# Reading the interface between a minibinder and a RidA protein

Target, a RidA family protein from the Terrabacteria group: MPITKHPQNHGLPWEDSFFFTQALKVGDTIYISGQFSHDDDGTFVGTGDVEAQIRQTYENIKKLLAKHGATIDNVVEEVVFVTDAKAAFQIVADVRKEVYAGLIPPANTLVQVGRLSLGRQLVEIKCVARI

Starting binder, 75 residues: EIKLHKGSSKEEVEEAIKELRAILEEAEKAGHKELAALIKDLLDFADYKIDPEAFYAVFEMEEKQLYEEIKELRQ

Backbone model:
Amino acid sequence: MPITKHPQNHGLPWEDSFFFTQALKVGDTIYISGQFSHDDDGTFVGTGDVEAQIRQTYENIKKLLAKHGATIDNVVEEVVFVTDAKAAFQIVADVRKEVYAGLIPPANTLVQVGRLSLGRQLVEIKCVARI
Amino acid sequence: EIKLHKGSSKEEVEEAIKELRAILEEAEKAGHKELAALIKDLLDFADYKIDPEAFYAVFEMEEKQLYEEIKELRQ
């Protein structure tokens, strides 16, 4: 029996070419692909600047949530992938404090990886949301 | 400059890669770290041997920033 899938994307060129969905809603769960720091035009933001990358990444997550009628308060789980955990640890925590100010923060994992899809990427954030 | 479009052949992509390698050398000699990092990311996708159409999609995402940074390099 097929399930009903409700896709939303940023509209960026490589979404079709690499064949994935940015934010896929199934029932009351929204599965968000790992996000990084592109702007609305697809331009990479924050080369060499992990804080700028984290902030833009959260903006991109919020945009996908909004396409499904959700907000950051709907995020129940984050996995934060970084290339340098020592450099990123406090910065990730500080930005998360700001992004989720006044809310109950999601479940969280921070993990260091050897390389993300782009060499300029210092961070990628994978989310699951519930509505 | 770099001649890529939707529908570019494998040969056209290979020529674009050659031009990107030349610009990378120029950026490295000049110490233009942002342009060098951008081009290295494009060349990484070439090393993955992705289809010409997929390479164009990656190039299209980077194209505006690439030309802005080339312009900065050559001023």

The site has three main parts. A target loop bearing R115, L118, G119 and R120 meets binder helix 2. A largely nonpolar helical patch, with target P13, W14 and F18, lies against binder helices 2 and 3 and their connecting loop. Target loop residues D41, G42 and T43 face helix 3.

All structures and binding outcomes here come from computation, with none measured. Each round makes substitutions in the baseline, the best binder so far, and is judged against it.

## Around target F18 and the arginine loop

Problem 1. What does I50V do in the loop between binder helices 2 and 3?

Solution. Predicted binding is about the same, so the baseline stands. Valine is one carbon smaller than isoleucine but still rests against target F18. Binder Y48 gains hydrogen bonds to target R115 and the S117 backbone, without evident benefit.

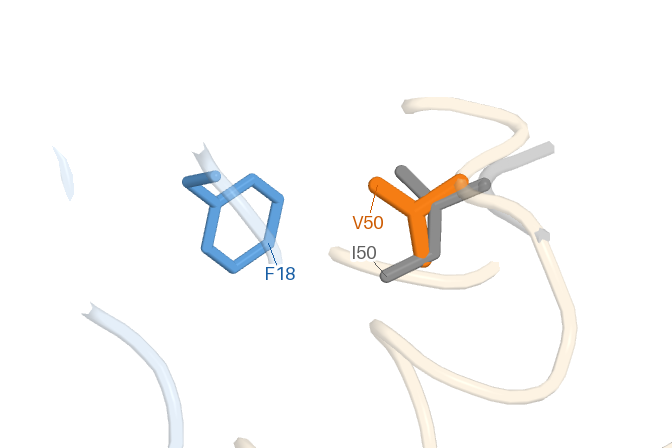
I50V beside target F18, with the old side chain gray, the new one orange and the target blue. Here and below, any dashes link polar atoms that lie close in one sampled model; some don't hold up in repeat predictions, and the text doesn't count them.

Problem 2. How does D41H, in binder helix 2, fare?

Solution. It is predicted to diminish binding greatly and is discarded. The aspartate lies against target L118 and R120, hydrogen-bonds to the G119 and R120 backbone, and forms a salt bridge with R120. Histidine cannot be placed reliably. Its bulky, mostly neutral ring is probably a poor replacement for a compact carboxylate.

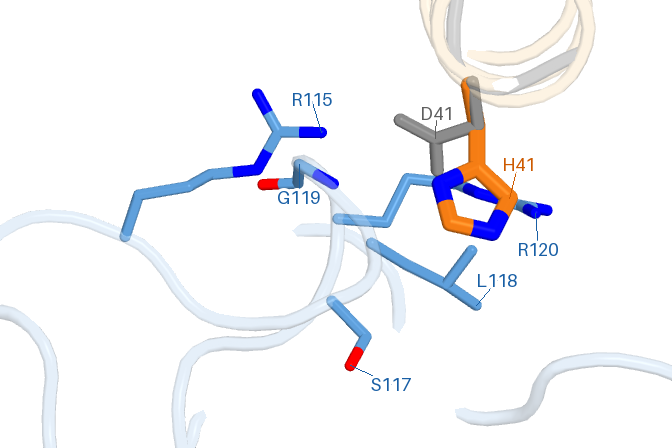
D41H, overlaid on the earlier pose, with target R115 and S117 through R120.

Problem 3. What follows when L38E puts an acid in helix 2?

Solution. The variant is a far poorer predicted binder and is dropped. Both side chains lie against target R120, so the contacts leave the decline unexplained. Glutamate gains no salt bridge, and may bring an unpaired charge where leucine offers a nonpolar surface.

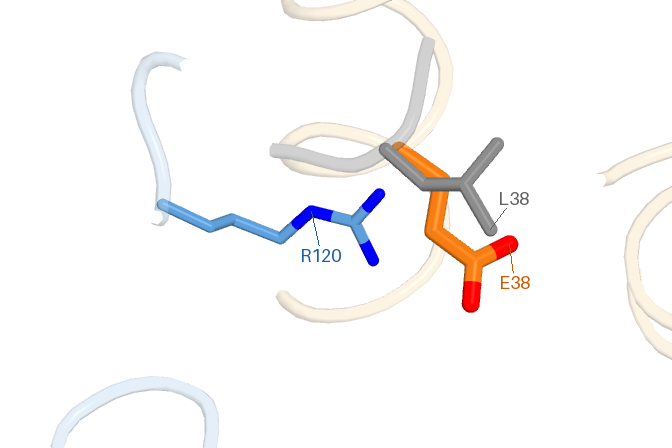
L38E beside target R120.

Problem 4. Does lengthening a helix 2 acid with D44E matter?

Solution. Expected affinity hardly moves, and D44 stays. Either acid pairs with target R115. Binder F45, I50 and A54 lose touch with target F18, while binder D41 and M61 gain contact with target G119 and L118, respectively. These shifts may offset one another.

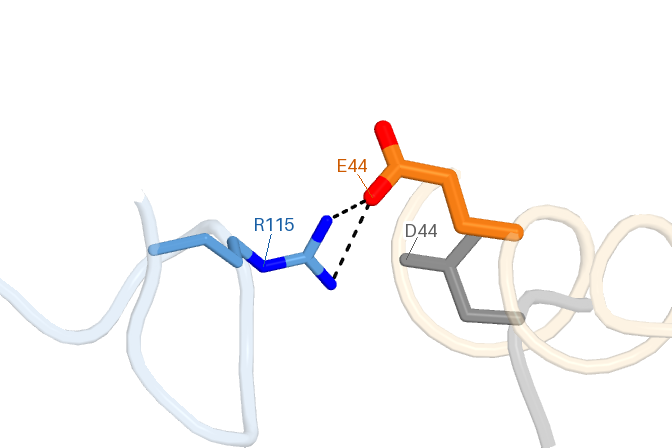
D44E beside target R115.

## Target T43 and the arginine loop

Problem 5. What is the effect of Q65R, which adds positive charge to helix 3?

Solution. The calculation has no real preference, so the baseline holds. Arginine leans on target T43 as glutamine does. A new hydrogen bond from the binder's M61 backbone to that threonine brings no clear advantage.

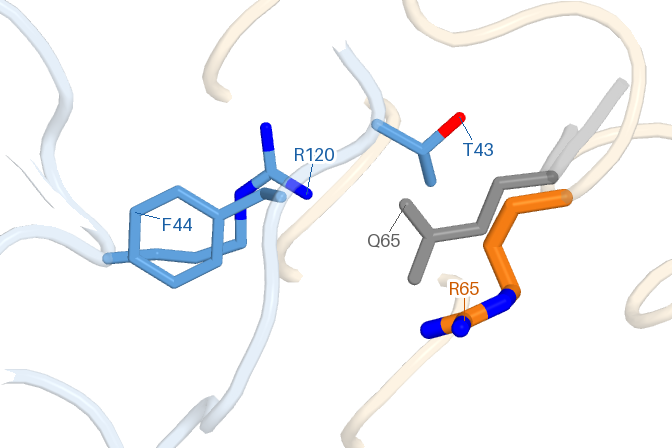
Q65R with target T43, F44 and R120.

Problem 6. What happens when D41Q replaces the binder's aspartate with an amide?

Solution. The modelled interface deteriorates sharply, and aspartate remains. Glutamine can form hydrogen bonds, but it has no dependable position against the target loop. Its extra length and lack of a charge to pair with target R120 may both contribute.

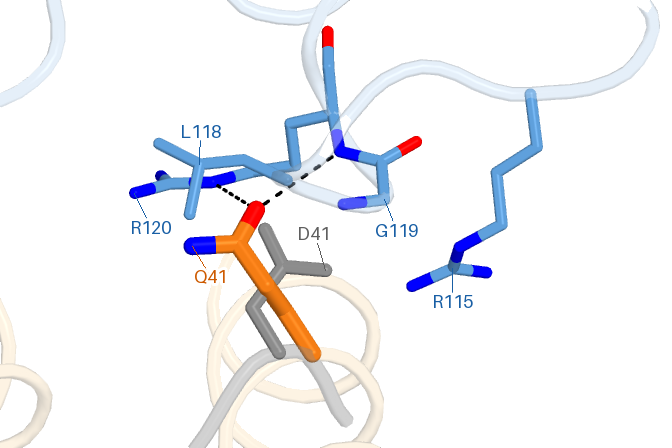
D41Q with target R115, L118, G119 and R120.

Problem 7. How does D41E, a longer acid at the same binder position, compare?

Solution. It is strongly disfavored by the calculation and set aside. The charge survives, yet aspartate's network of bonds gives way to an uncertain placement. This suggests that meeting the backbone of target G119 and R120 takes a precise reach as well as a carboxylate.

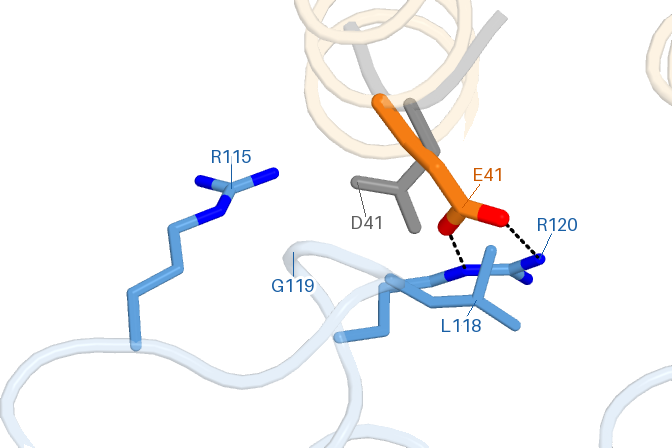
D41E with target R115, L118, G119 and R120.

## Helix 3 and the surface around target P13

Problem 8. What does E60V, trading an acid for a nonpolar residue in helix 3, do?

Solution. Predicted binding is essentially unchanged, and the substitution is not kept. Glutamate sits against target P13, whereas the shorter valine only grazes it, so this contact seems to contribute little.

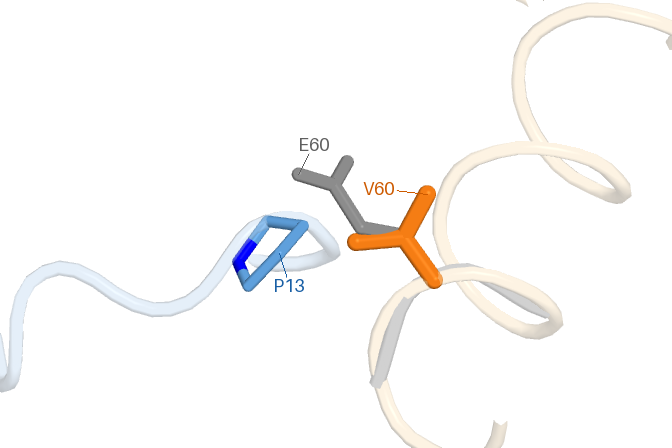
E60V beside target P13.

Problem 9. How does E69L, farther along helix 3, fare?

Solution. It is predicted to boost binding and enters the baseline. Neither residue makes a consistent contact with the target, so the contacts do not explain the gain. Leucine might stabilize the helix, or the change in overall charge might help.

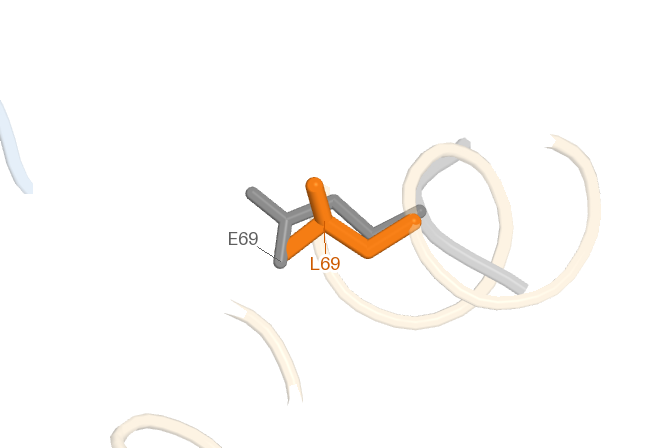
E69L, with no target residue near enough to show.

Problem 10. What comes of placing proline in helix 3 with M61P?

Solution. The modelled interface improves, and P61 joins L69 in the baseline. Methionine touches target L12, P13, W14 and G42. Proline keeps all but L12, and its backbone hydrogen-bonds to target T43. Binder A57 loses target W14, and binder E60 loosens from target P13.

Proline often disrupts helices, but here its compact, rigid ring may set a backbone shape that suits the site. The hydrogen bond is unlikely to be the whole reason, since one also appears in round 5 without benefit.

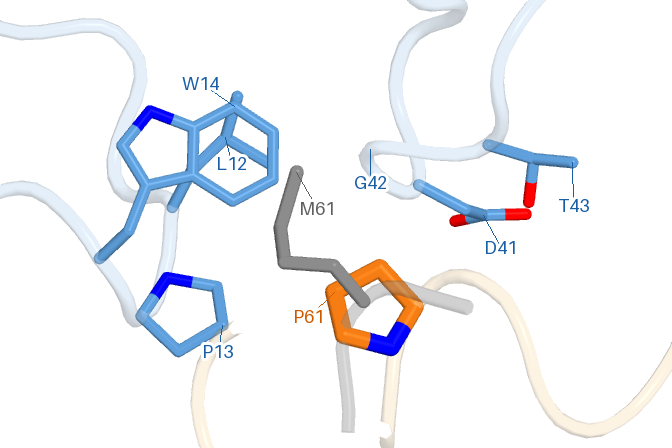
M61P with target L12, P13, W14, D41, G42 and T43.

## The binder's connecting loop and the target T43 edge

Problem 11. Does removing a side chain from the connecting loop with K49G matter?

Solution. Computed binding stays level, so K49 remains. Neither lysine nor glycine engages the target steadily, and the loop appears to tolerate the added flexibility.

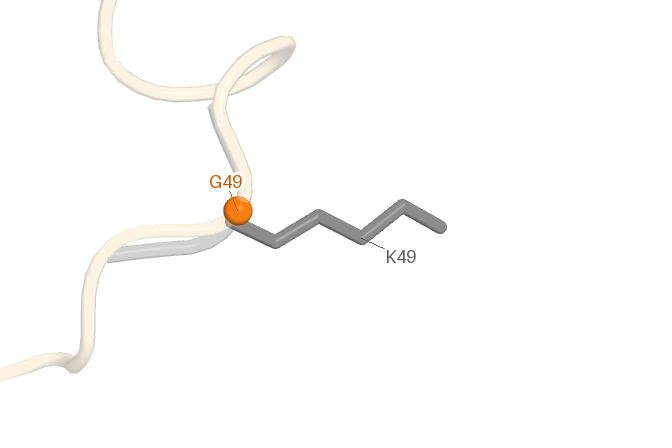
K49G, with no target residue near enough to show.

Problem 12. What is the joint effect of L38E in helix 2, I50V in the loop, and Q65K and K71E in helix 3?

Solution. The set is expected to reduce affinity greatly, and none of it is carried forward. E38 still meets target R120, and V50 target F18. K65 preserves the glutamine's contact with target T43 and its hydrogen bond, present in this baseline, to the target F44 backbone. Position 71 has no lasting contact either way. Binder E34 loses target T47, binder A57 regains target W14, and binder Y48 forms the hydrogen bonds seen in round 1.

L38E is the likeliest cause, given its result alone in round 3, although the other substitutions may contribute.

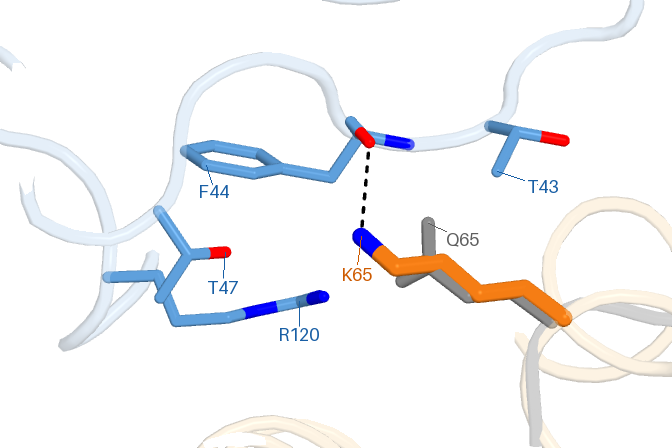
Q65K, one substitution of this set, with target T43, F44, T47 and R120.

Problem 13. How does Y48A in helix 2 fare together with Y56K, E60L and Q65K in helix 3?

Solution. This variant is a better predicted binder and becomes the baseline. A48 gives up the tyrosine's glancing contacts with target R115 and S117, and L60 gives up a faint one with target P13. Position 56 has no regular partner on the target before or after. K65 stays against target T43 but lacks the hydrogen bond to F44. Binder A57 regains target W14, while binder F45 loses target F18.

These changes, mostly losses, offer no clear explanation, and no single substitution can be credited.

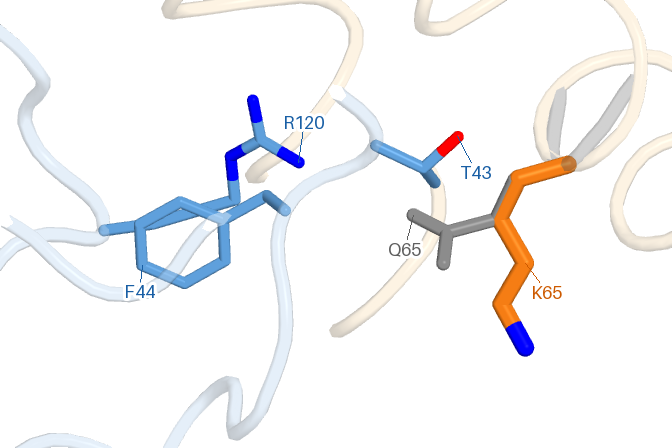
Q65K, one substitution of this set, with target T43, F44 and R120.

Problem 14. What does P61R, bringing a long, charged side chain into helix 3, do?

Solution. It is predicted to diminish binding severely, so proline stays. Arginine retains target W14 and G42 but loses P13 and the backbone hydrogen bond to T43. Binder A57 also parts from target P13. Since methionine and proline both fare better, this spot probably prefers a nonpolar group that fits against that ring.

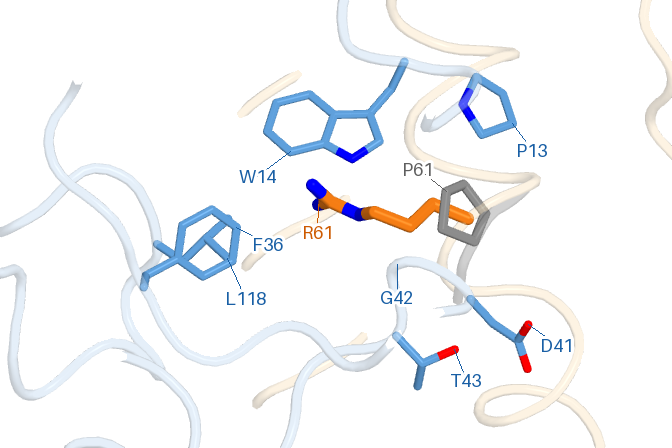
P61R with nearby target residues, including P13, W14, G42 and T43.

## Around target R120 and F18

Problem 15. What follows from removing a positive charge in helix 2 with K40Q?

Solution. Expected affinity is much the same, and the baseline is retained. Although next to binder D41 in sequence, neither residue holds a contact with the target. Neighbors in a helix point about 100 degrees apart and can have very different roles.

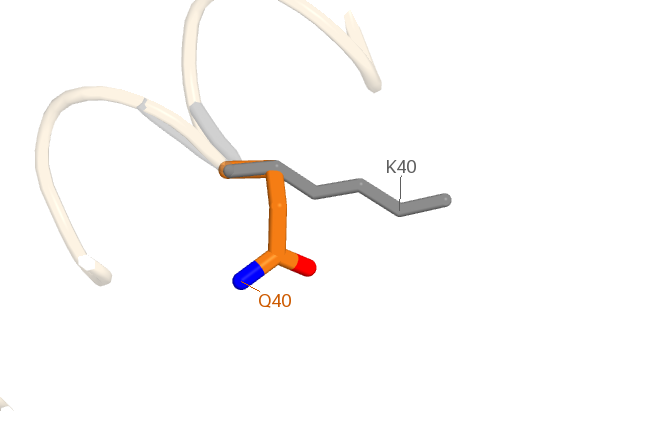
K40Q, with no target residue near enough to show.

Problem 16. How does the nonpolar substitution D41L fare in binder helix 2?

Solution. It is heavily disfavored by the calculation and is dropped. Aspartate nestles against target L118, G119 and R120, whereas leucine's position is unresolved. Leucine has a similar branched shape but cannot supply the salt bridge or side-chain hydrogen bonds, suggesting that shape alone is insufficient.

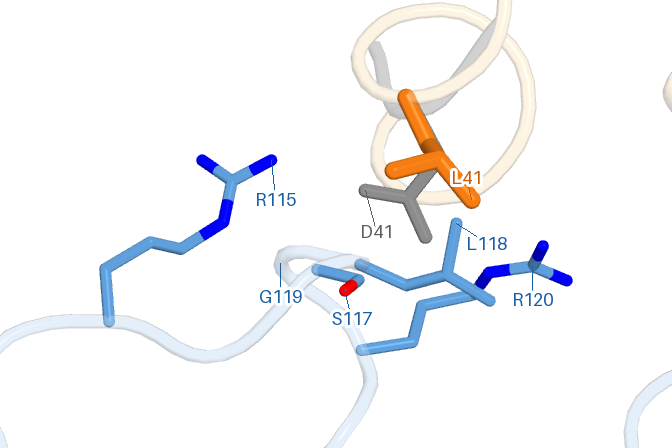
D41L, overlaid on the earlier pose, with target R115 and S117 through R120.

Problem 17. What happens when E62N puts a shorter, neutral residue in helix 3?

Solution. The modelled interface deteriorates drastically, so E62 is kept. Glutamate forms a salt bridge with target R120, while asparagine merely brushes target F44 and R120. Binder F45 recovers target F18, which apparently cannot make up for the lost charge pair.

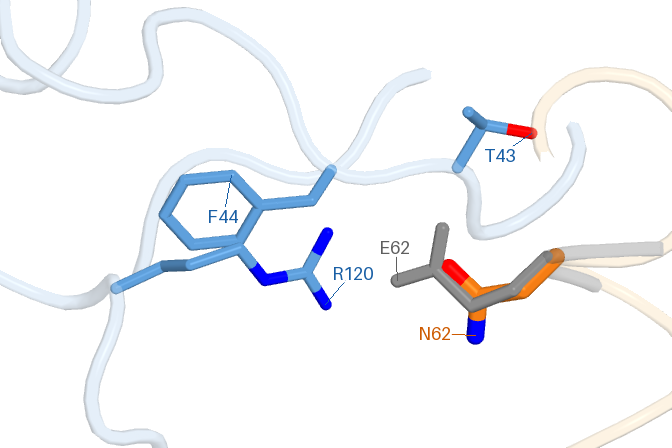
E62N with target T43, F44 and R120.

Problem 18. What results from combining K3H near the N-terminus, E25K in helix 1, and A54G and Y67N in helix 3?

Solution. Predicted binding is about equal, and the baseline stands. Positions 3, 25 and 67 lack stable target contacts in either version. Binder A54 rests on target F18, whereas glycine, without the methyl group, only skims S17 and F18. That packing seems dispensable, though effects within the set could cancel.

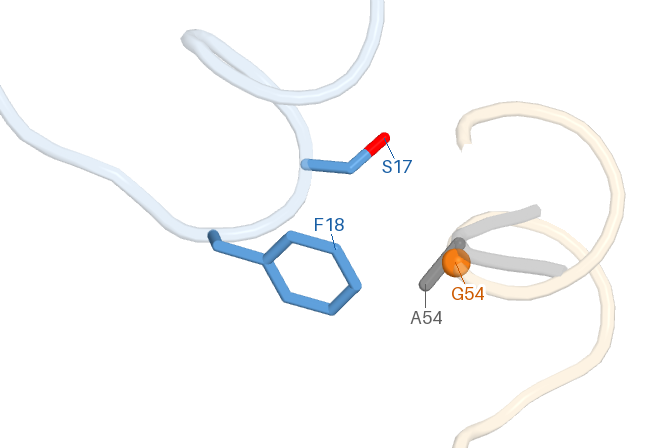
A54G, one substitution of this set, with target S17 and F18.

## What the whole site asks of a binder

The best design is the one from round 13, a far better predicted binder than the start. It carries Y48A, Y56K, E60L, M61P, Q65K and E69L.

Final binder: EIKLHKGSSKEEVEEAIKELRAILEEAEKAGHKELAALIKDLLDFADAKIDPEAFKAVFLPEEKKLYELIKELRQ

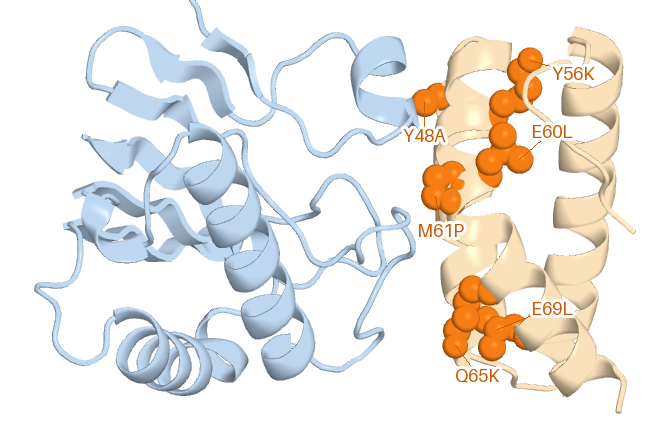
The final complex, with the target pale blue, the binder pale orange and the side chains that differ from the start as orange spheres.

Above all, the predictions favor a precise setting for target R120. On the binder, that means aspartate at 41 to engage both the arginine and the loop backbone, glutamate at 62 for another salt bridge, and nonpolar leucine at 38. They strongly disfavor histidine, glutamine, glutamate or leucine at 41, asparagine at 62, and glutamate at 38. Simply adding an acid near an arginine does not ensure better predicted binding.

Against target P13, W14 and G42, the predictions favor a nonpolar residue at binder position 61, with proline ahead of methionine and arginine to be avoided.

Elsewhere they are more permissive. Binder position 44 accepts either acid opposite target R115, position 50 takes isoleucine or valine against target F18, and position 65 accommodates long polar or basic side chains beside target T43. They also favor L69 and the combination of A48, K56, L60 and K65, for reasons the modelled contacts do not reveal.